Side-chain preferences of a nanobody modelled against a MarR family regulator

The target is a MarR family transcriptional regulator, or possibly one domain of it, and the binder is a 117-residue nanobody. Each chain is numbered sequentially, without an antibody numbering scheme.

Target sequence: MSIILKRIYEEPPRLGGHRILIDRVWPRGISKEDADLEEWMKDITPSPSLRKWFNHDPEKFEKFKQAYKDELHQNEEKQKKLRELKEMAENERVVLLYGAKDEKHNHAVVLKEVLDDM

Starting nanobody: EVQLVESGGGLVQTGGSLRLSCTASGSILSFYNMGWYRQVPGTQYELVAGIYVSGITLYEDSVKGRFTISRDNAKNTLYLQMNSLKPEDTGMYYCAGEYSSGDDSSWGQGTQVTVSS

Here is the predicted structure of the unmutated complex.
Amino acid sequence: MSIILKRIYEEPPRLGGHRILIDRVWPRGISKEDADLEEWMKDITPSPSLRKWFNHDPEKFEKFKQAYKDELHQNEEKQKKLRELKEMAENERVVLLYGAKDEKHNHAVVLKEVLDDM
Amino acid sequence: EVQLVESGGGLVQTGGSLRLSCTASGSILSFYNMGWYRQVPGTQYELVAGIYVSGITLYEDSVKGRFTISRDNAKNTLYLQMNSLKPEDTGMYYCAGEYSSGDDSSWGQGTQVTVSS
């Protein structure tokens, strides 16, 4: 029962599990057929304002992490989605798919951190 | 239904100060992540400053060090203290909360800030 992160632009072997896209915008160049998603979970992503403020700037990442965790804790829909992901992970692998090029400073890293601490 | 009323704008000279207020009815502001936004005509809204339930504050790079967001829970009021104002700070200012929808149909009327050179 594990939650793993995969960048959607990498060619993955399909090892099974729940494939969940956690980006607000559809990844360019990838068809829905190729993505083979169980869910496009837009509601769990950072608010548009926070994402725009962060703009993938590594120097802002620590404050971005604190703010996104606060959004995850305070927003009822995000809380509902967190519980859904934990339930999925009880039985099978959950693959959280994201598009960001910086694999260390992105929202998926933060989301996994929150899920692991639940 | 939440209603937000912005006030405190006006005309000031470069280098001047203004304090904006946002009062809410129908909701308790301290339960939500809140922000001040501005729009120059013909442009998109931009986040100027945000304050989270946890107390975390975010500032647009161009206003950091000059603007301070705060709230007074007893008065259910959000503030934006704007110091060292520049002509490029001119615009209509709005307060808004972060909620589950991505769209914000609850924008108030805004308060105009005009900074003269």

The site is largely helical, with an acidic patch at target D70 and E71 flanked by A67 and Q74. The starting nanobody meets it mainly through CDR2, while framework Y37 hydrogen-bonds to target S49 and framework D61 forms a salt bridge with target K60.

All structures and outcomes here come from computation, not experiment. Each mutant is built from and compared with the incumbent, the best design so far, which is initially the starting nanobody.

(1) Y52K with V53T, both in CDR2, is predicted to diminish binding sharply. Binder Y52 lies against target A67, D70 and E71 and hydrogen-bonds to E71, while V53 touches target Q74. The mutant cannot be placed reliably, so its contacts are unknown. Lysine may complement the acidic patch in charge, but it lacks the ring's broad packing surface.

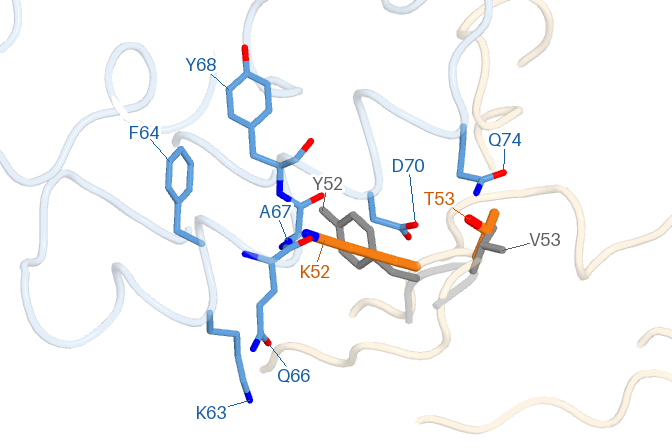
Y52K and V53T overlaid on the earlier pose near target A67, D70 and Q74, with old side chains gray, new ones orange and target residues blue. The close-ups each come from a single predicted structure, whose polar contacts are dashed; the text follows the consensus of the predictions, so the two can differ.

(2) Combining V53L and L58N in CDR2 is expected to reduce affinity. Binder L58 normally rests on target W53 and K63, where polar asparagine is plausibly a poor replacement. No dependable pose emerges, however, and either substitution could be responsible.

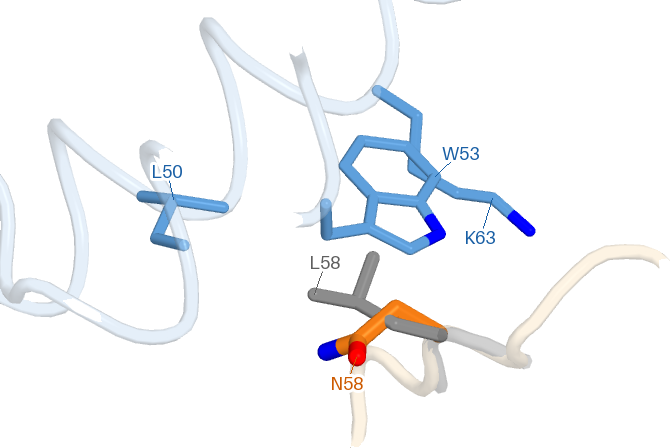
L58N overlaid on the earlier pose beside target L50, W53 and K63.

(3) Y52R and T57V together are predicted to destabilize the complex severely, again leaving its geometry uncertain. Binder T57 bonds to target K63 through its backbone, which valine retains. Suspicion therefore falls on losing the tyrosine, although this pair cannot establish that.

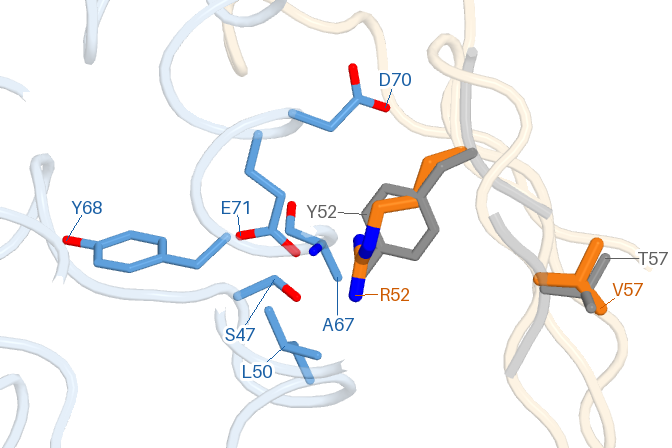
Y52R and T57V overlaid on the earlier pose near target A67, D70 and E71.

(4) With V53D in CDR2 and G102S in CDR3, the modelled interface improves, and this mutant becomes the incumbent. Binder D53 only grazes target D70 and Q74, giving up valine's packing and backbone bond. However, S102 makes a backbone hydrogen bond to target N75 that glycine did not, and CDR1 residue Y32 now settles against target E71, Q74 and N75. These gains probably outweigh the losses.

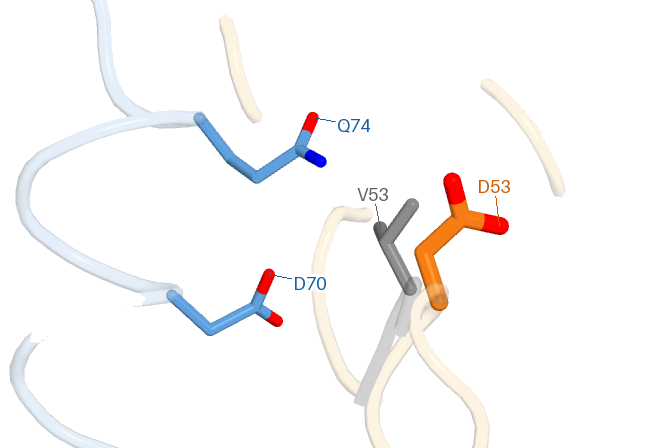
V53D beside target D70 and Q74.

(5) D103N, in CDR3, is expected to enhance affinity and is carried forward. The aspartate sits close to target D43, an acid facing an acid. Asparagine is similar in size but neutral and able to donate hydrogen bonds; it bonds to D43 and packs against target E77, apparently turning repulsion into attraction.

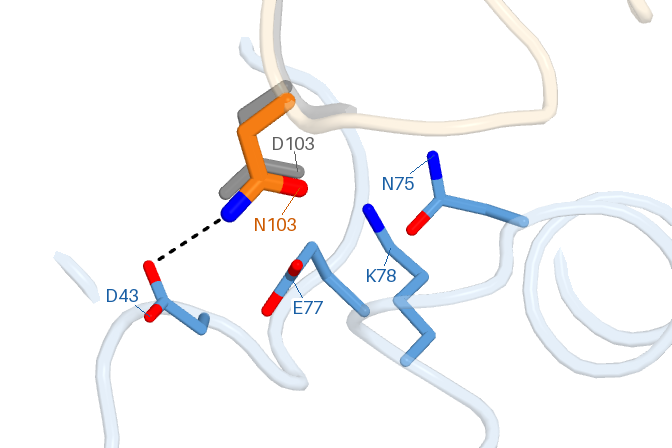
D103N among target D43, N75, E77 and K78.

(6) N33L in CDR1 with D53F in CDR2 is predicted to boost binding greatly, giving a new incumbent. Binder F53 packs against target Q74 and removes a negative charge near D70. Position 33 merely trades a glancing contact with target E71 for others with S47 and S49. Binder S100 also gains a backbone bond to target N75, and binder E98 no longer crowds target E71. Phenylalanine offers the more direct explanation, but neither substitution is isolated.

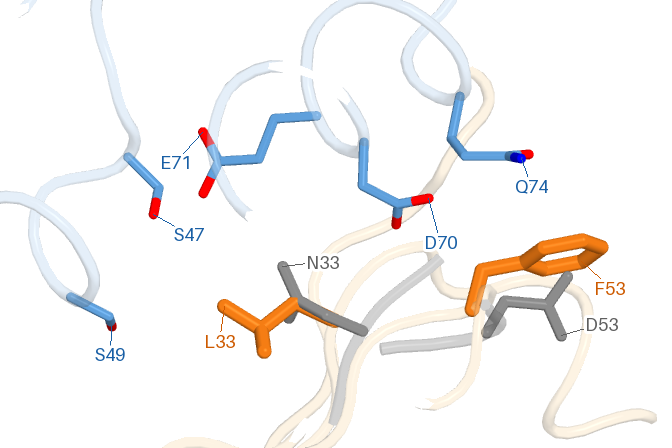
D53F and N33L with target S47, S49, D70, E71 and Q74.

(7) The CDR3 pair S100T and S101K is predicted to be harmless but no improvement, so the incumbent stays. Threonine preserves serine's backbone bonds to target N75 and E76. Lysine packs against E76, which S101 scarcely reaches, yet brings no evident benefit despite the opposite charges.

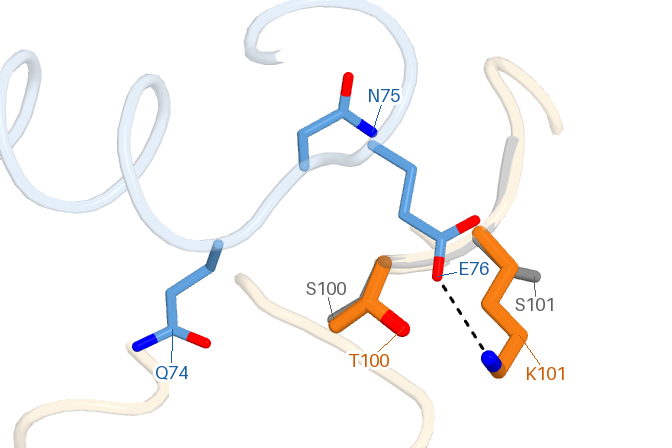
S100T and S101K beside target Q74, N75 and E76.

(8) Under Y32H in CDR1 and S54T in CDR2, the modelled interface deteriorates. The smaller histidine ring keeps target E71 but loses Q74 and N75, and binder S100 loses its bond to N75. Since T54 retains serine's hydrogen bond to target D70 and adds packing there, histidine is the likelier cause.

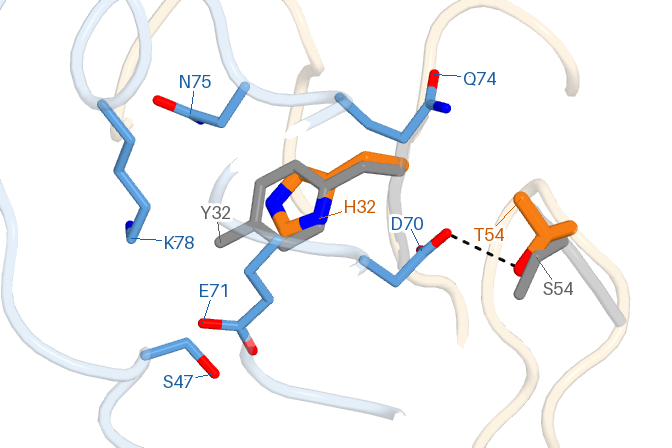
Y32H and S54T with target D70, E71, Q74 and N75.

(9) Y32R with F53M is expected to reduce affinity considerably. Of tyrosine's three partners, binder R32 keeps only target N75, and it brings positive charge near target K78. Methionine loses the packing on target Q74. Although binder I56 gains target A67, Y99 and S100 lose their backbone bonds to N75 and N103 leaves E77, suggesting that the disturbance spreads into CDR3.

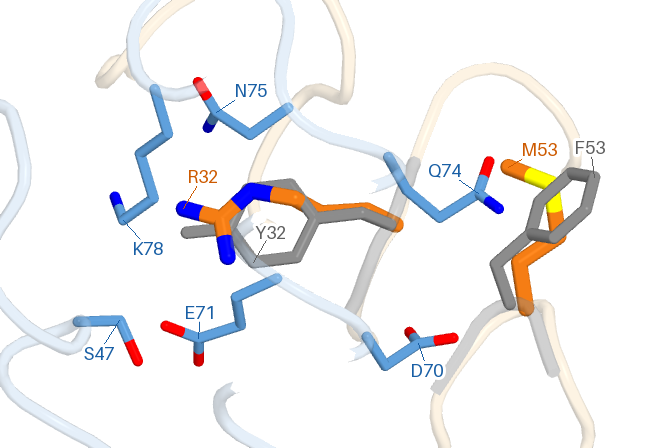
Y32R and F53M with target E71, Q74, N75 and K78.

(10) Pairing Y32R with Y52K is predicted to be very harmful. Both tyrosines that cover target E71 give way to flexible, basic side chains, and no credible pose remains. Charge complementarity seems unable to replace their packing.

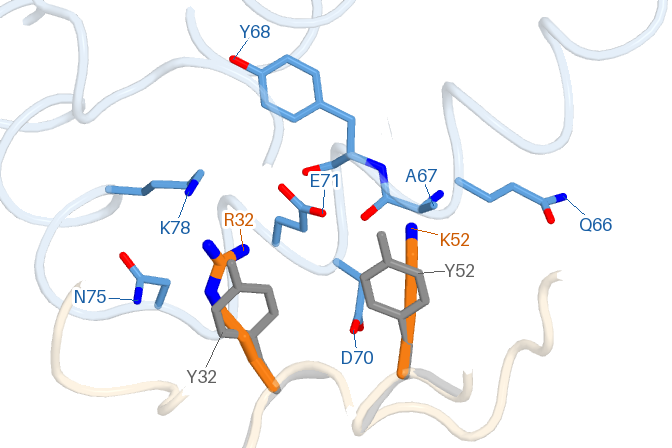
Y32R and Y52K overlaid on the earlier pose near target D70, E71, N75 and K78.

(11) Y52T with S100E is predicted to destabilize the complex markedly. Threonine keeps target A67 and hydrogen-bonds to D70 but no longer reaches E71. Binder E100 still contacts target N75, yet exchanges the backbone bond with E76 for an encounter between like charges. New CDR2 backbone bonds to D70 evidently cannot compensate, as binder Y99 and S102 release N75 and L58 releases target K63.

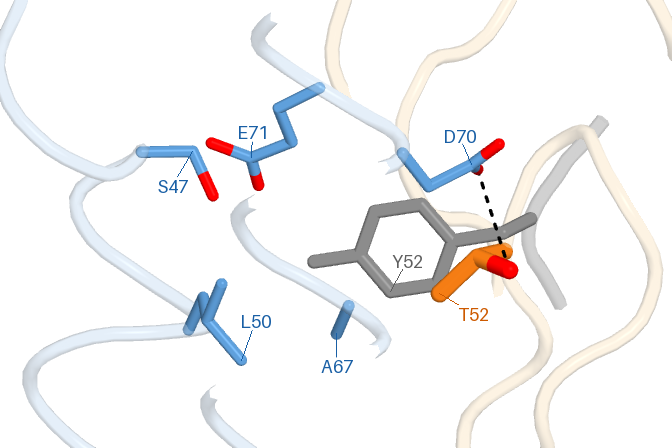
Y52T with target L50, A67, D70 and E71.

(12) Y59D, in CDR2, leaves predicted affinity essentially unchanged and is not kept. This position bonds to target W53 through its backbone, which probably explains why so different a side chain is tolerated. Binder L58 gains contact with target L50, while S100 loses its bond to N75.

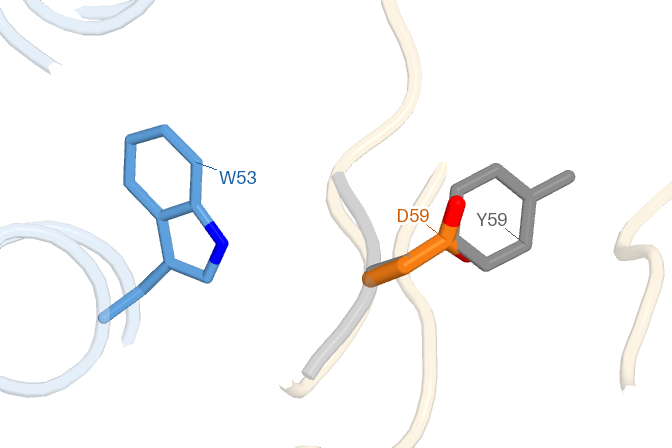
Y59D beside target W53.

(13) The CDR2 substitutions I56S and Y59S are predicted to diminish binding. Isoleucine packs against target Q66, whereas the small, polar serine only brushes D70. Binder S59 keeps the backbone bond to target W53, as aspartate does, so the lost packing at 56 is the more probable cause.

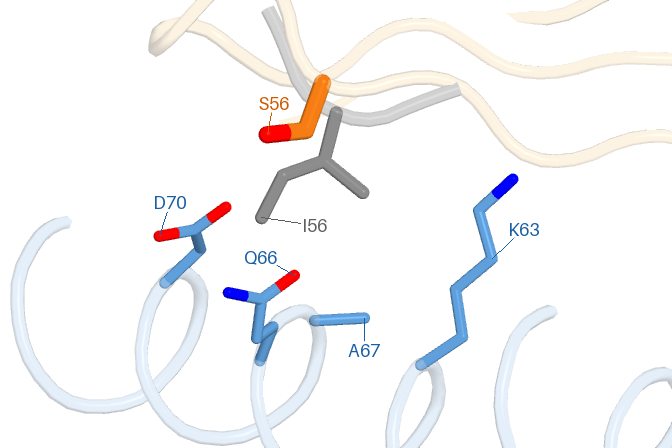
I56S with target K63, Q66, A67 and D70.

(14) With Y32R alone, the modelled interface deteriorates sharply. Arginine touches target N75 but abandons E71 and Q74, and binder Y99, S100 and S102 all lose their backbone bonds to N75, against one new bond from binder E98 to target S49. The tyrosine thus appears both to pack on the target and to help position CDR3.

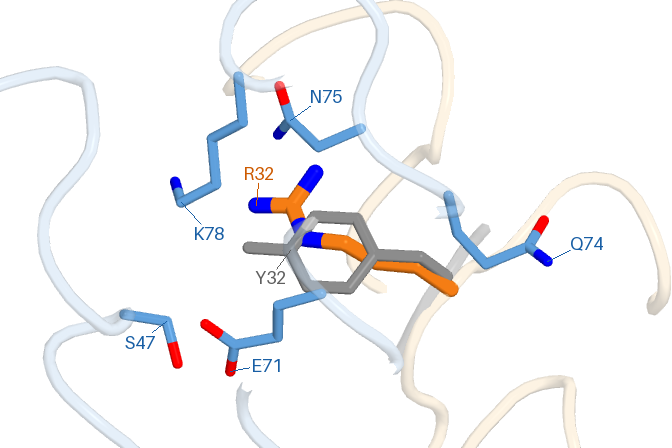
Y32R with target E71, Q74, N75 and K78.

(15) L33I together with I56L is expected to reduce affinity. Binder I33 loses the faint contacts with target S47 and S49, and S100 loses its bond to N75, but L56 extends its packing from target Q66 to K63 and A67. The contacts do not clearly explain this outcome.

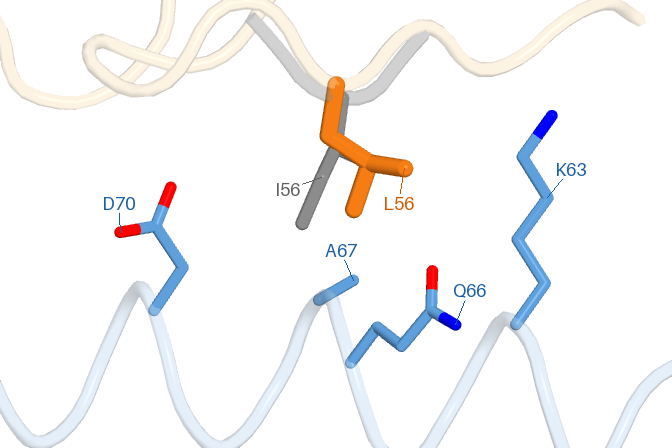
I56L with target K63, Q66, A67 and D70.

(16) Y52R by itself is predicted to be highly harmful, and the nanobody has no well-defined placement. With no second substitution involved, this supports the inference that the acidic patch needs the tyrosine's shape and packing more than an opposing charge.

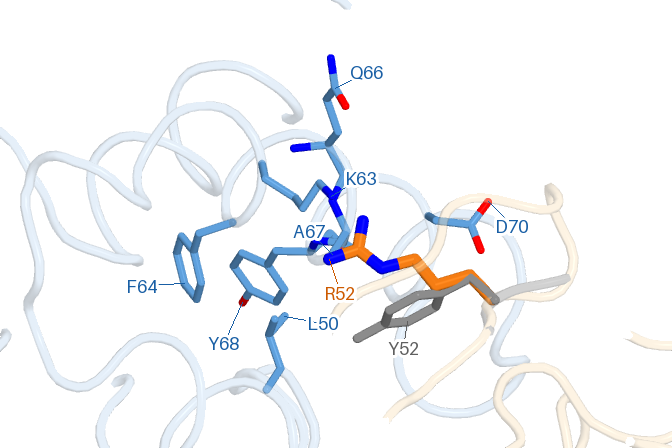
Y52R overlaid on the earlier pose near target L50, A67 and D70.

(17) Y52W with I56V is predicted to be neutral, and the incumbent stands. Tryptophan reproduces tyrosine's packing and its hydrogen bond to target E71 while also reaching L50, and valine still touches target Q66. Binder F53 and S54 gain backbone bonds to D70, whereas S54, S100 and N103 each lose an earlier hydrogen bond. A large ring bearing a hydrogen-bond donor seems to be what position 52 requires.

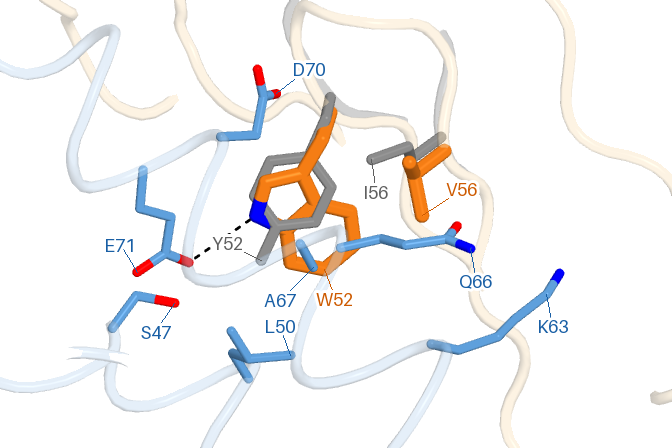
Y52W and I56V with target L50, Q66, A67, D70 and E71.

(18) E98K, in CDR3, is expected to leave affinity about the same and is not adopted. Glutamate scarcely touches target S49, and lysine packs against S47. Tolerance of this charge reversal suggests that the position is peripheral in the incumbent.

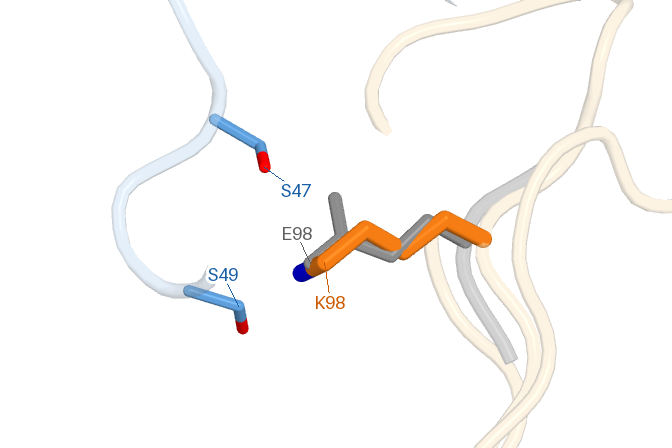
E98K beside target S47 and S49.

The best design overall is mutant 6, which differs from the start by N33L, V53F, G102S and D103N. Its modelled interface is confidently placed, and it is predicted to bind far better than the starting nanobody.

Final sequence: EVQLVESGGGLVQTGGSLRLSCTASGSILSFYLMGWYRQVPGTQYELVAGIYFSGITLYEDSVKGRFTISRDNAKNTLYLQMNSLKPEDTGMYYCAGEYSSSNDSSWGQGTQVTVSS

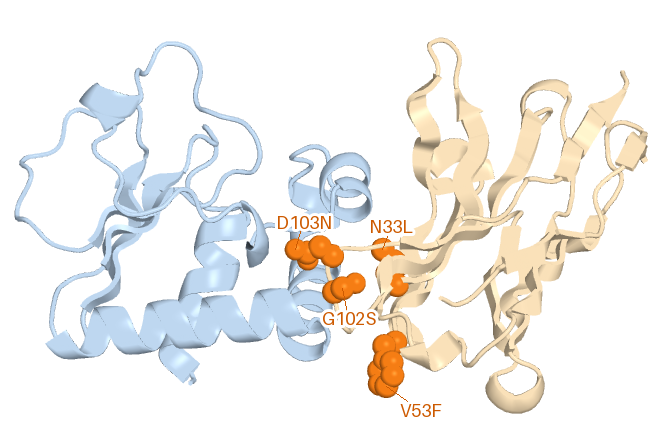
The final complex, with the target pale blue, the binder pale orange and side chains that differ from the start as orange spheres.

The predictions favor aromatic packing along the target surface from A67 to N75. Binder position 52 calls for tyrosine, or apparently tryptophan, bonded to target E71, and position 32 for tyrosine spanning E71, Q74 and N75. Phenylalanine at 53 and leucine at 33 are favored as a pair. On less direct evidence, positions 56 and 58 suit aliphatic side chains, with isoleucine or valine against target Q66 and leucine against W53 and K63.

In CDR3, the models favor backbone bonds to target N75 and E76, small polar residues at 100 and 102, and neutral asparagine at 103 facing D43. Positions 59, 98 and 101 appear permissive, while framework Y37 and D61 keep their contacts but remain untested. The predictions argue against exchanging either interface tyrosine at 32 or 52 for a basic or smaller residue, and against placing acids beside target D43 or, more tentatively, E76.